User: The target is a bacterial PemK/MazF family toxin from a type II toxin-antitoxin system.

Target sequence: MYNEIFWAYVNFTNRSDGKRRPVLVIRQTETNYVVYRITTKYDNKSDWIKNKYLKISDWKQAGLQRLYWIDTIRPYNLPIVSTSLNYIGRLSDHDLHELMLIITKQS

Starting nanobody, numbered sequentially along the chain: QVQLQESGGGLVQPGGSLRLSCAASGFTLRDSIMSWVRQAPGEGREWVSSIINESGNTYYADSVKGRFTIARDNVKNTLYLLMDSLKSDDTAVYYCARWEQADGIGKFSWGQGTQVTVSS

Folding the sequences together gives this model.
């Protein structure tokens, strides 16, 4: 489960235009999935933000269809009762190790 | 409860060798991401080496590649750092660290540290 990538869908009755987004699940509580967001939006970020984004170098092995970054600035809580997860894949050992390094620098 | 205890540090001349050990309890090394991290006086912590999960893939900082070897003994649940060709720049407190999986957040559990001093 940890370090696995999913499509996340948030099902709210008043949000008909919601889109799925890829997330990295790092923990599950009784009521929430705790995730990092995964995004393609990197190039226009400040250098400070870019230092907090992890390039998923082995994106094909991880089951992604293109290059993505993990936004490690903060995790997000997604309510289990209203969130559907569809499995994509898992991080390579290399990308997992790089994630560990970037998170360790922030703590 | 996770516990990590380093040993094997000491005083050594440049070019010398040491083997550090980290006795682990409360978890299985094979199922964990294990690292050595060092801290020289007045400096921040510097990652040295990692060994990952069941795969056993190893990673090294550029400053130690070719000189240090990380190894584990899954029967004894003990992590090692074999240090060769030691330099004065290697002087530091060396910590054994585990990336905690129980909370799902990439936090390290740390040992007490063992002092390595490389001095002529």
């Amino acid at each position: 489960m940890y370090n696995e990538i999913f499509w996340a869908y948030v099902n709210f009755t008043n949000r008909s235009d919601g889109k799925r987004r890829p997330v990295l699940v790092i923990r599950q509580t009784e009521t929430n999935y705790v995730v990092y967001r995964i995004t393609t939006k990197y190039d226009n970020k400040s250098d400070w933000i870019k230092n907090k984004y992890l390039k998923i170098s082995d994106w094909k092995q991880a089951g992604l269809q293109r290059l993505y970054w993990i936004d490690t600035i903060r995790p997000y809580n997604l309510p289990i009762v209203s969130t559907s997860l569809n499995y994509i894949g898992r991080l390579s050992d290399h990308d997992l190790h790089e994630l560990m390094l970037i998170i360790t620098k922030q703590s | 409860q996770v516990q990590l205890q380093e040993s094997g540090g000491g005083l050594v001349q440049p070019g010398g060798s040491l083997r550090l050990s980290c006795a682990a309890s409360g978890f299985t090394l094979r199922d964990s991401i294990m690292s050595w991290v060092r801290q020289a006086p007045g400096e921040g912590r510097e990652w040295v080496s990692s060994i990952i999960n069941e795969s056993g893939n190893t990673y090294y900082a550029d400053s130690v590649k070719g000189r240090f070897t990380i190894a584990r003994d899954n029967v004894k649940n003990t992590l090692y750092l074999l240090m060769d060709s030691l330099k004065s720049d290697d002087t530091a407190v060396y910590y054994c660290a585990r990336w905690e999986q129980a909370d799902g957040i990439g936090k390290f559990s740390w040992g007490q540290g063992t002092q390595v001093t490389v001095s002529s």

Advisor: Every structure and outcome here is a computational prediction, with no experimental confirmation.

User: Tell me what swapping the binder's G to D at position 104 does to affinity for the target.

Advisor: It leaves predicted affinity about unchanged, so the starting design remains the incumbent. This CDR3 glycine only grazes target I26 and R27, and aspartate finds no steady partner. Neighbouring binder I105 gains contact with target I26 and I103, without a net benefit.

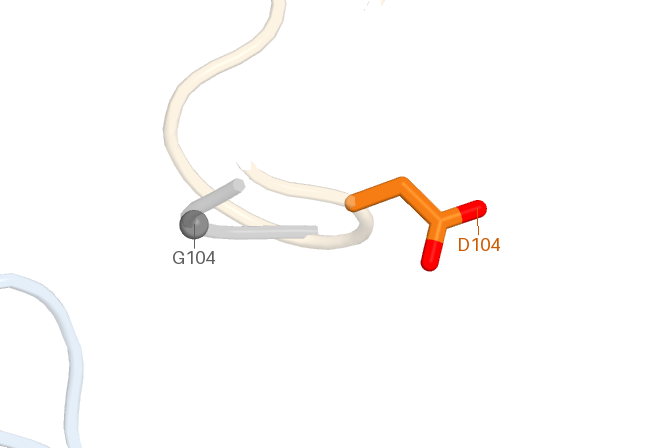
G to D at position 104, with the old binder overlaid on the new pose, old side chains gray, new ones orange and target residues blue, though none is near enough to appear here. Only one of the repeated predictions is pictured each time, with dashes for its possible hydrogen bonds; only those that persist from model to model count as bonds in the text.

User: Is Y to W at position 59 an improvement or a regression?

Advisor: Neither; predicted binding is on par, and the incumbent stays. In CDR2, tyrosine rests against target H94 and H97 and hydrogen-bonds to the H94 backbone. Tryptophan lies against target D93 and H97 instead. Binder I52 loses target H97, and binder D103 loses its backbone hydrogen bond to target R27. Another aromatic ring seems to be an adequate substitute.

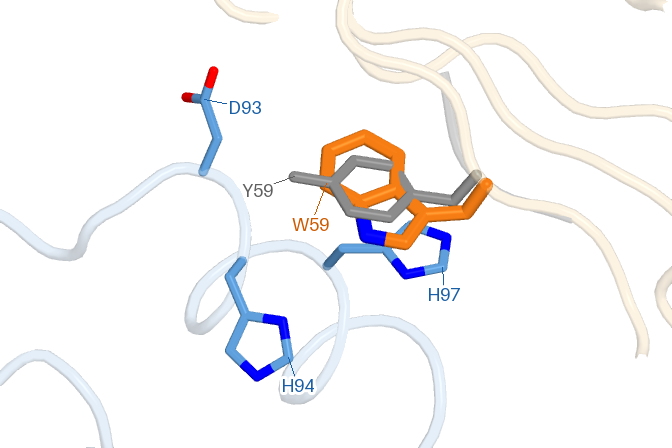
Y to W at position 59, with target D93, H94 and H97.

User: Do N to D at position 53, S to K at 55 and G to V at 104 compromise binding?

Advisor: Yes, severely in the prediction, so the incumbent stands. Binder S55 hydrogen-bonds to target D93, while binder N53 and G104 make only glancing contacts. The candidate cannot be placed reliably on the target, so its contacts offer no explanation.

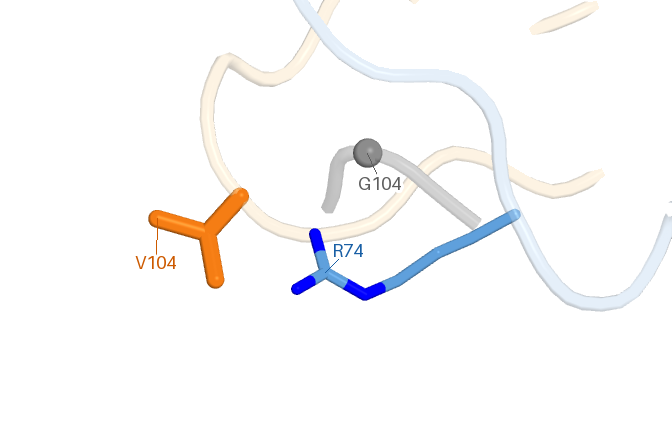
G to V at position 104, with target R74 and the old binder overlaid on the new pose.

User: What does W to F at position 99 do to affinity?

Advisor: It raises predicted affinity, making this candidate the incumbent. The CDR3 tryptophan contacts target L96, L99 and M100, whereas phenylalanine meets M100, I103 and T104, further along the same helix. The smaller ring may fit this largely nonpolar surface better, even though binder D103 loses its backbone hydrogen bond to target R27.

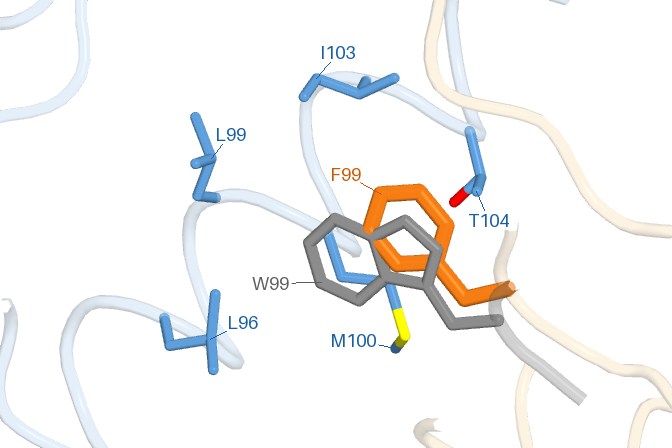
W to F at position 99, with target L96, L99, M100, I103 and T104.

User: Is S to K at position 55, with Y to H at 59 and G to K at 104, an improvement or a regression?

Advisor: A large predicted regression, and it is dropped. The swaps replace the binder side chains that hydrogen-bond to target D93 and H94, plus a glycine that grazes target R27. No dependable pose emerges, and no single swap can be blamed.

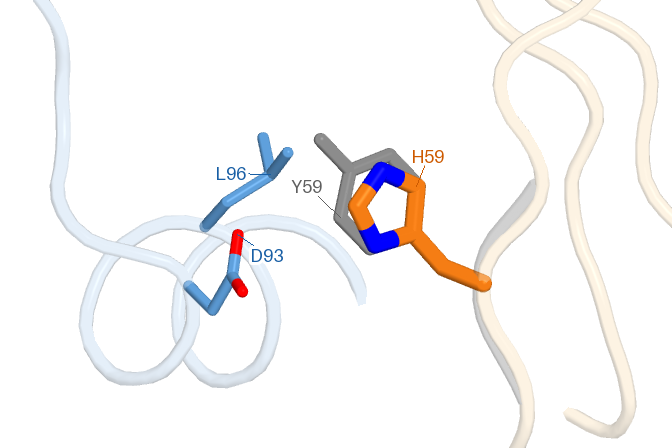
Y to H at position 59, with target D93 and L96 and the old binder overlaid on the new pose.

User: Does I to M at position 33 compromise binding?

Advisor: Yes, predicted binding is far weaker, so isoleucine stays. This CDR1 residue sits against target L96 and M100, and methionine keeps both while adding H97. The contacts don't explain the loss, though a longer, more flexible chain may fit less well than a compact, branched one.

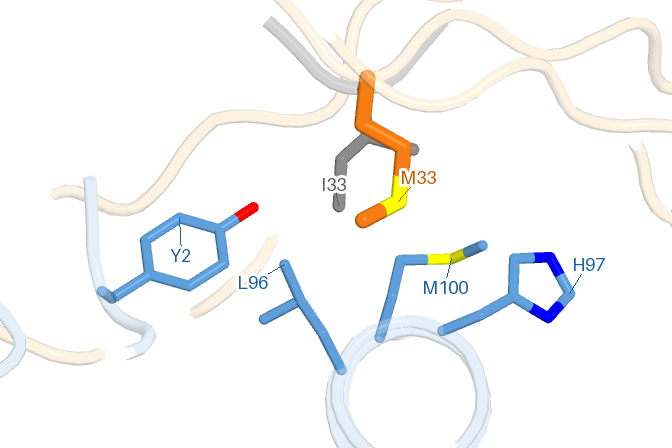
I to M at position 33, with target Y2, L96, H97 and M100.

User: Tell me what E to D at position 54, S to R at 55 and G to N at 104 do to affinity.

Advisor: They lower predicted affinity sharply, and the incumbent holds. Binder E54 forms a salt bridge with target R90 and binder S55 hydrogen-bonds to target D93, but neither replacement keeps a steady contact. Binder N104 now hydrogen-bonds to target R27 and touches P75, and binder N53 bonds to target D93. The CDR2 losses plausibly outweigh those gains.

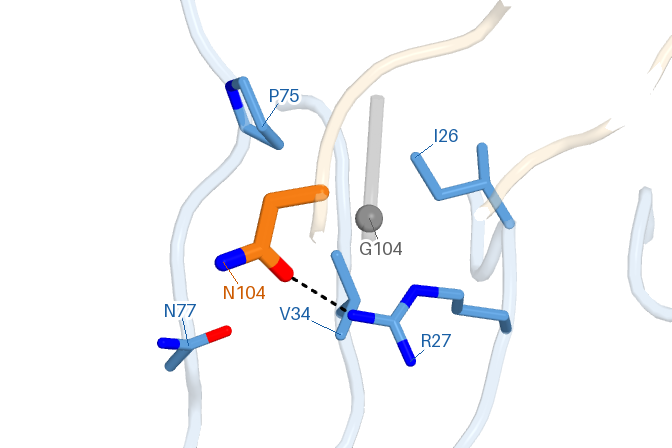
G to N at position 104, with target I26, R27, V34, P75 and N77.

User: Is N to P at position 53, with F to W at 99 and K to R at 107, a step forward or back?

Advisor: A step back in predicted binding, so it is not kept. Proline gains a contact with target M1, tryptophan keeps target M100 and I103 but loses T104, and arginine gives up lysine's faint contacts. Undoing the earlier gain at binder position 99 is a likely contributor, though this candidate doesn't isolate it.

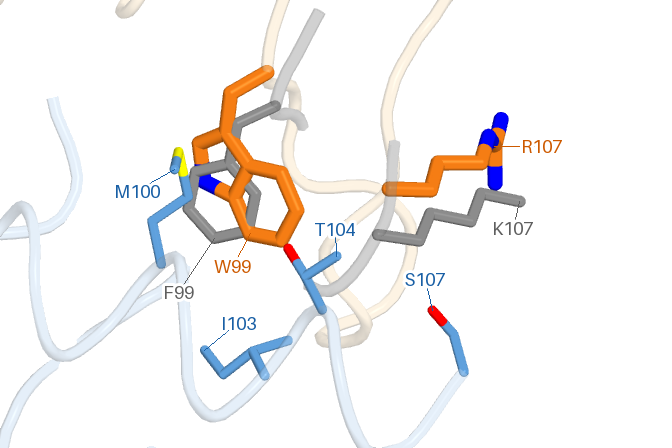
F to W at position 99 and K to R at 107, with target M100, I103, T104 and S107.

User: Does I to P at position 105 compromise binding?

Advisor: No, it is a predicted improvement and becomes the incumbent, retaining F99. Both side chains touch target P75, so the differences lie elsewhere. Binder G104 gains a backbone hydrogen bond to target R27, and framework W47 gains packing and a backbone hydrogen bond with target Q106, while binder Q101 leaves target Y2. Proline restricts the backbone and may hold CDR3 in a favorable shape.

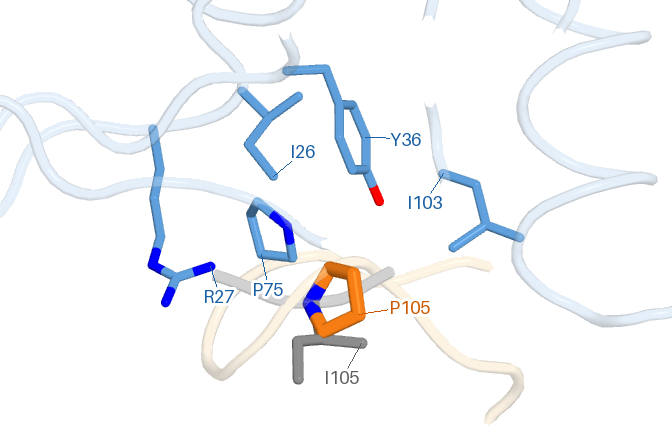
I to P at position 105, with target I26, R27, Y36, P75 and I103.

User: What does N to P at position 53 do to affinity on its own?

Advisor: It leaves predicted affinity about the same, and the incumbent stays. Neither residue holds a steady target contact. This suggests that the other swaps caused the loss when this proline appeared earlier.

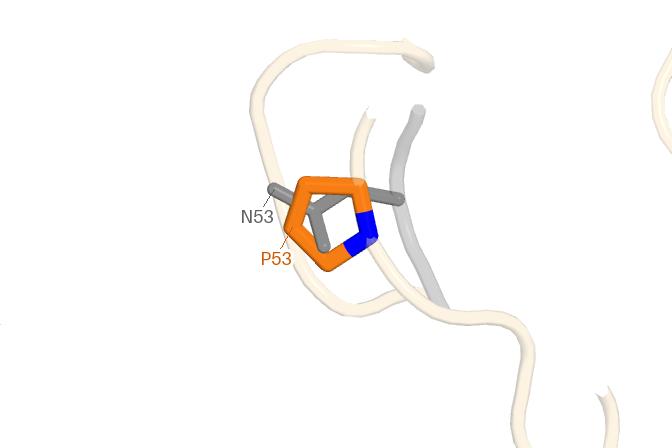
N to P at position 53, with no target residue near enough to draw.

User: Is N to K at position 57, with Y to N at 59 and F to L at 99, an improvement or a regression?

Advisor: A large regression in predicted binding, so it is discarded. It replaces binder N57, which hydrogen-bonds to target D93, and two aromatic rings lying along the target helix. Losing those rings could be costly, but the new pose is too uncertain to say.

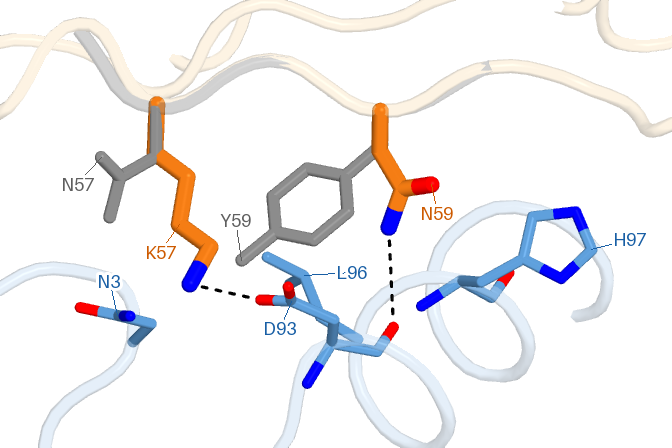
Y to N at position 59 and N to K at 57, with target N3, D93, L96 and H97 and the old binder overlaid on the new pose.

User: Do F to W at position 99, Q to P at 101 and P to F at 105 compromise binding?

Advisor: Yes, modelled binding weakens, and the incumbent remains. Tryptophan trades target I103 and T104 for L96, proline exchanges a hydrogen bond to target N3 for contact with Y2, and phenylalanine reaches target Y36 as well as P75. The binder's W47 link to target Q106 and G104 bond to target R27 disappear. Removing both earlier gains probably contributes.

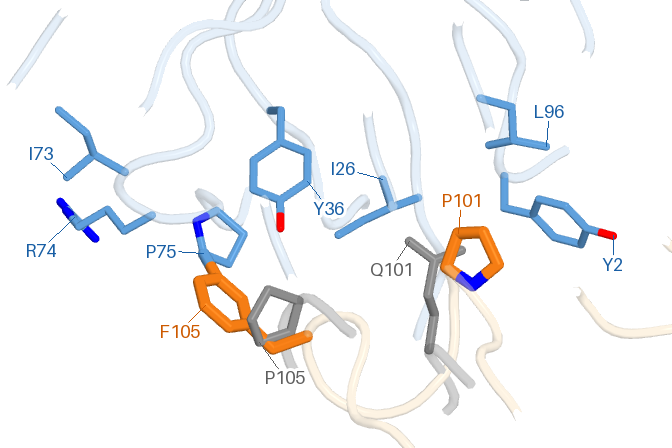
P to F at position 105 and Q to P at 101, with target residues including Y2, Y36 and P75.

User: Tell me what S to V at position 35 does to affinity.

Advisor: It lowers predicted affinity greatly, so serine stays. This CDR1 serine only brushes target M100, while valine presses against it. Meanwhile binder W47 loses target Q106, and binder Y59 loses its packing against target H94. The extra bulk may nudge the helix out of place.

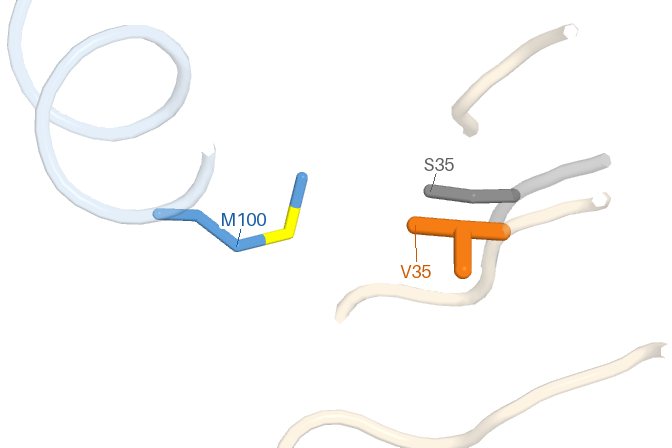
S to V at position 35, with target M100.

User: Is I to M at position 52, with A to S at 102 and D to G at 103, better or worse than the incumbent?

Advisor: Neither; it is predicted to bind on par and is not adopted. Methionine in CDR2 adds target L96 to isoleucine's contacts with D93 and H97. The two CDR3 positions at most graze target R27, before or after. Binder W47 loses target Q106 and binder G104 loses its bond to target R27, so gains and losses may cancel.

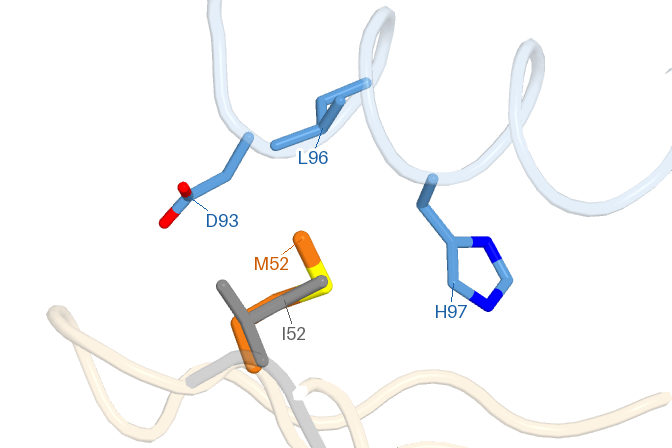
I to M at position 52, with target D93, L96 and H97.

User: Do L to V at position 29, K to R at 107 and F to L at 108 compromise binding?

Advisor: No, predicted binding roughly matches the incumbent, which stays. Binder position 29 has no steady contact either way, and 107 only skims target T104. Leucine at 108 keeps target T104 but loses M100 and Q106, and binder W47 also loses Q106. Those contacts appear dispensable here.

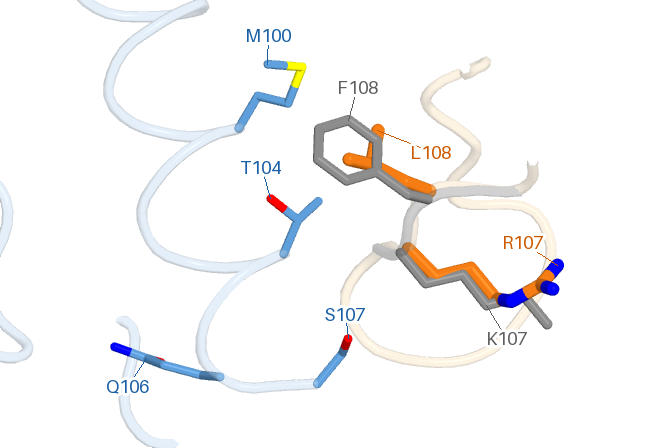
F to L at position 108 and K to R at 107, with target M100, T104, Q106 and S107.

User: What does P to V at position 105 do to affinity?

Advisor: It lowers predicted affinity, so proline is retained. Valine loses the contact with target P75, and binder G104 loses its backbone hydrogen bond to target R27. That fits the idea that proline positions the neighbouring backbone.

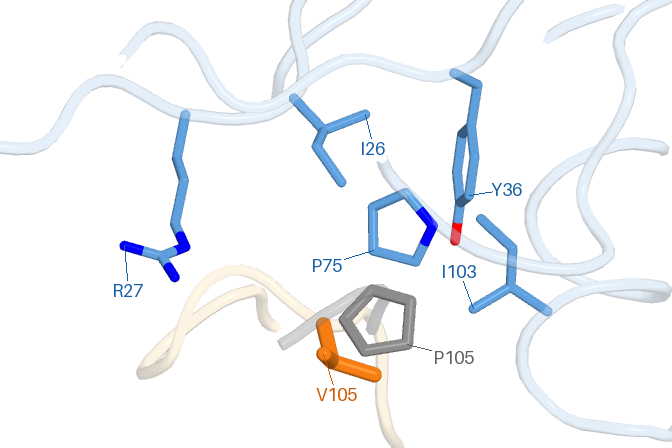
P to V at position 105, with target I26, R27, Y36, P75 and I103.

User: Is I to M at position 52, with N to K at 57 and A to S at 102, an improvement or a regression?

Advisor: A predicted improvement, and all three swaps enter the incumbent. Methionine again adds target L96. Lysine only grazes target D93, where asparagine made a hydrogen bond, and serine brushes target R27 as alanine did. Unlike the earlier M52 candidate, this one loses no contacts elsewhere. Broader packing and a positive charge near target D93 may help, but neither is isolated.

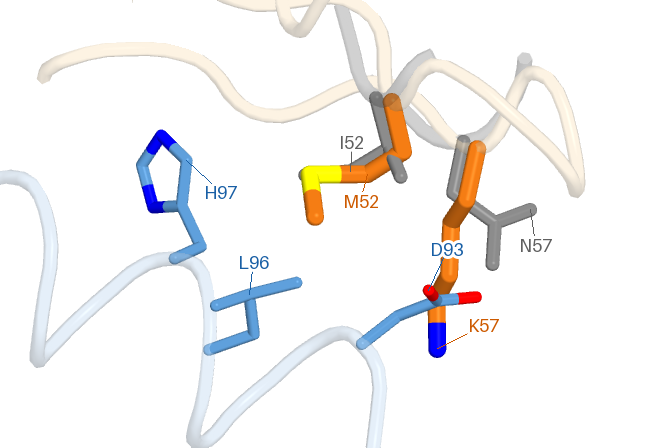
I to M at position 52 and N to K at 57, with target D93, L96 and H97.

User: Does Y to F at position 59 compromise binding?

Advisor: No, predicted binding is about equal, and the incumbent keeps tyrosine. Removing the hydroxyl removes the hydrogen bond to the target H94 backbone, but the ring still meets target H94 and H97 and adds D93. As with tryptophan, the ring seems to matter more than the bond.

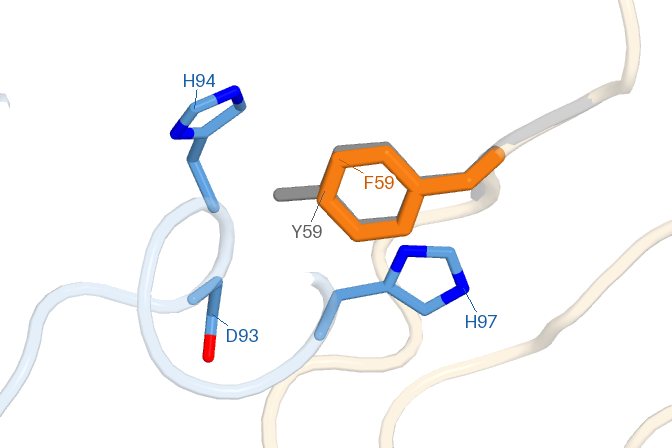
Y to F at position 59, with target D93, H94 and H97.

User: Tell me what P to I at position 105 does to affinity.

Advisor: It lowers predicted affinity, so proline stays. In this incumbent, proline only lightly touches target I26, R27, Y36 and I103. Isoleucine settles against target R27, but binder G104 loses its backbone bond to that residue and binder Q101 loses its hydrogen bond to target N3. Loop shape again looks more important than direct contact.

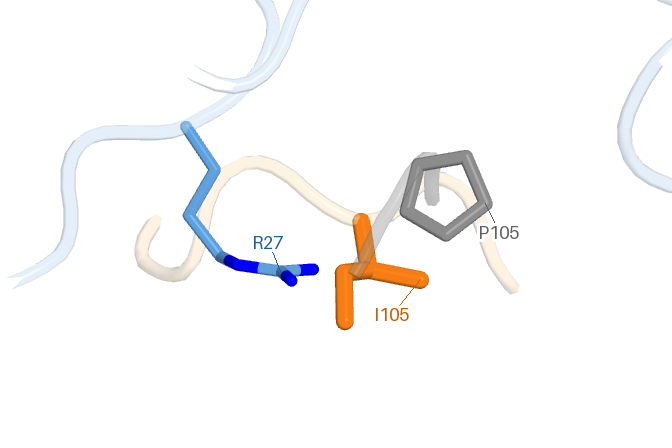
P to I at position 105, with target R27 and the old binder overlaid on the new pose.

User: Which design is best overall?

Advisor: The best carries I to M at position 52, N to K at 57, W to F at 99, A to S at 102 and I to P at 105. It is predicted to bind far better than the start, with a confidently modelled interface.

Its sequence: QVQLQESGGGLVQPGGSLRLSCAASGFTLRDSIMSWVRQAPGEGREWVSSIMNESGKTYYADSVKGRFTIARDNVKNTLYLLMDSLKSDDTAVYYCARFEQSDGPGKFSWGQGTQVTVSS

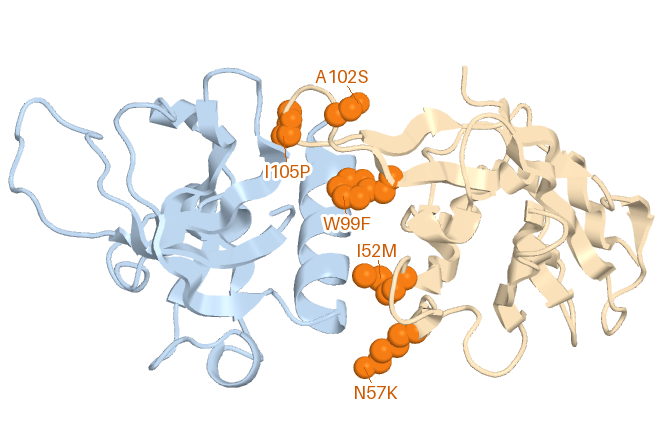
The whole final complex, with the target pale blue, the binder pale orange and side chains that differ from the start as orange spheres.

User: What does this target want from a binder?

Advisor: The predictions favor well-fitted nonpolar and aromatic side chains along the target helix from D93 to T104. Binder I33 covers target L96 and M100, while binder W47, S50, M52 and Y59 surround target H97, with S50 supplying a hydrogen bond. Binder F99 and F108 cover target M100 and T104. Position 99 prefers phenylalanine to tryptophan, 59 accepts tyrosine, phenylalanine or tryptophan, and 108 appears to tolerate leucine.

They also favor binder S55 bonding to target D93, and proline at binder position 105, which seems to set CDR3 up for hydrogen bonds to target R27 and N3.

They argue against methionine at binder position 33, valine at 35 and replacing the proline at 105. Long, positive side chains at 55 are suspect too, although they only appear alongside other swaps. On this surface, an added contact seems to be worth little if it disturbs the surrounding fit.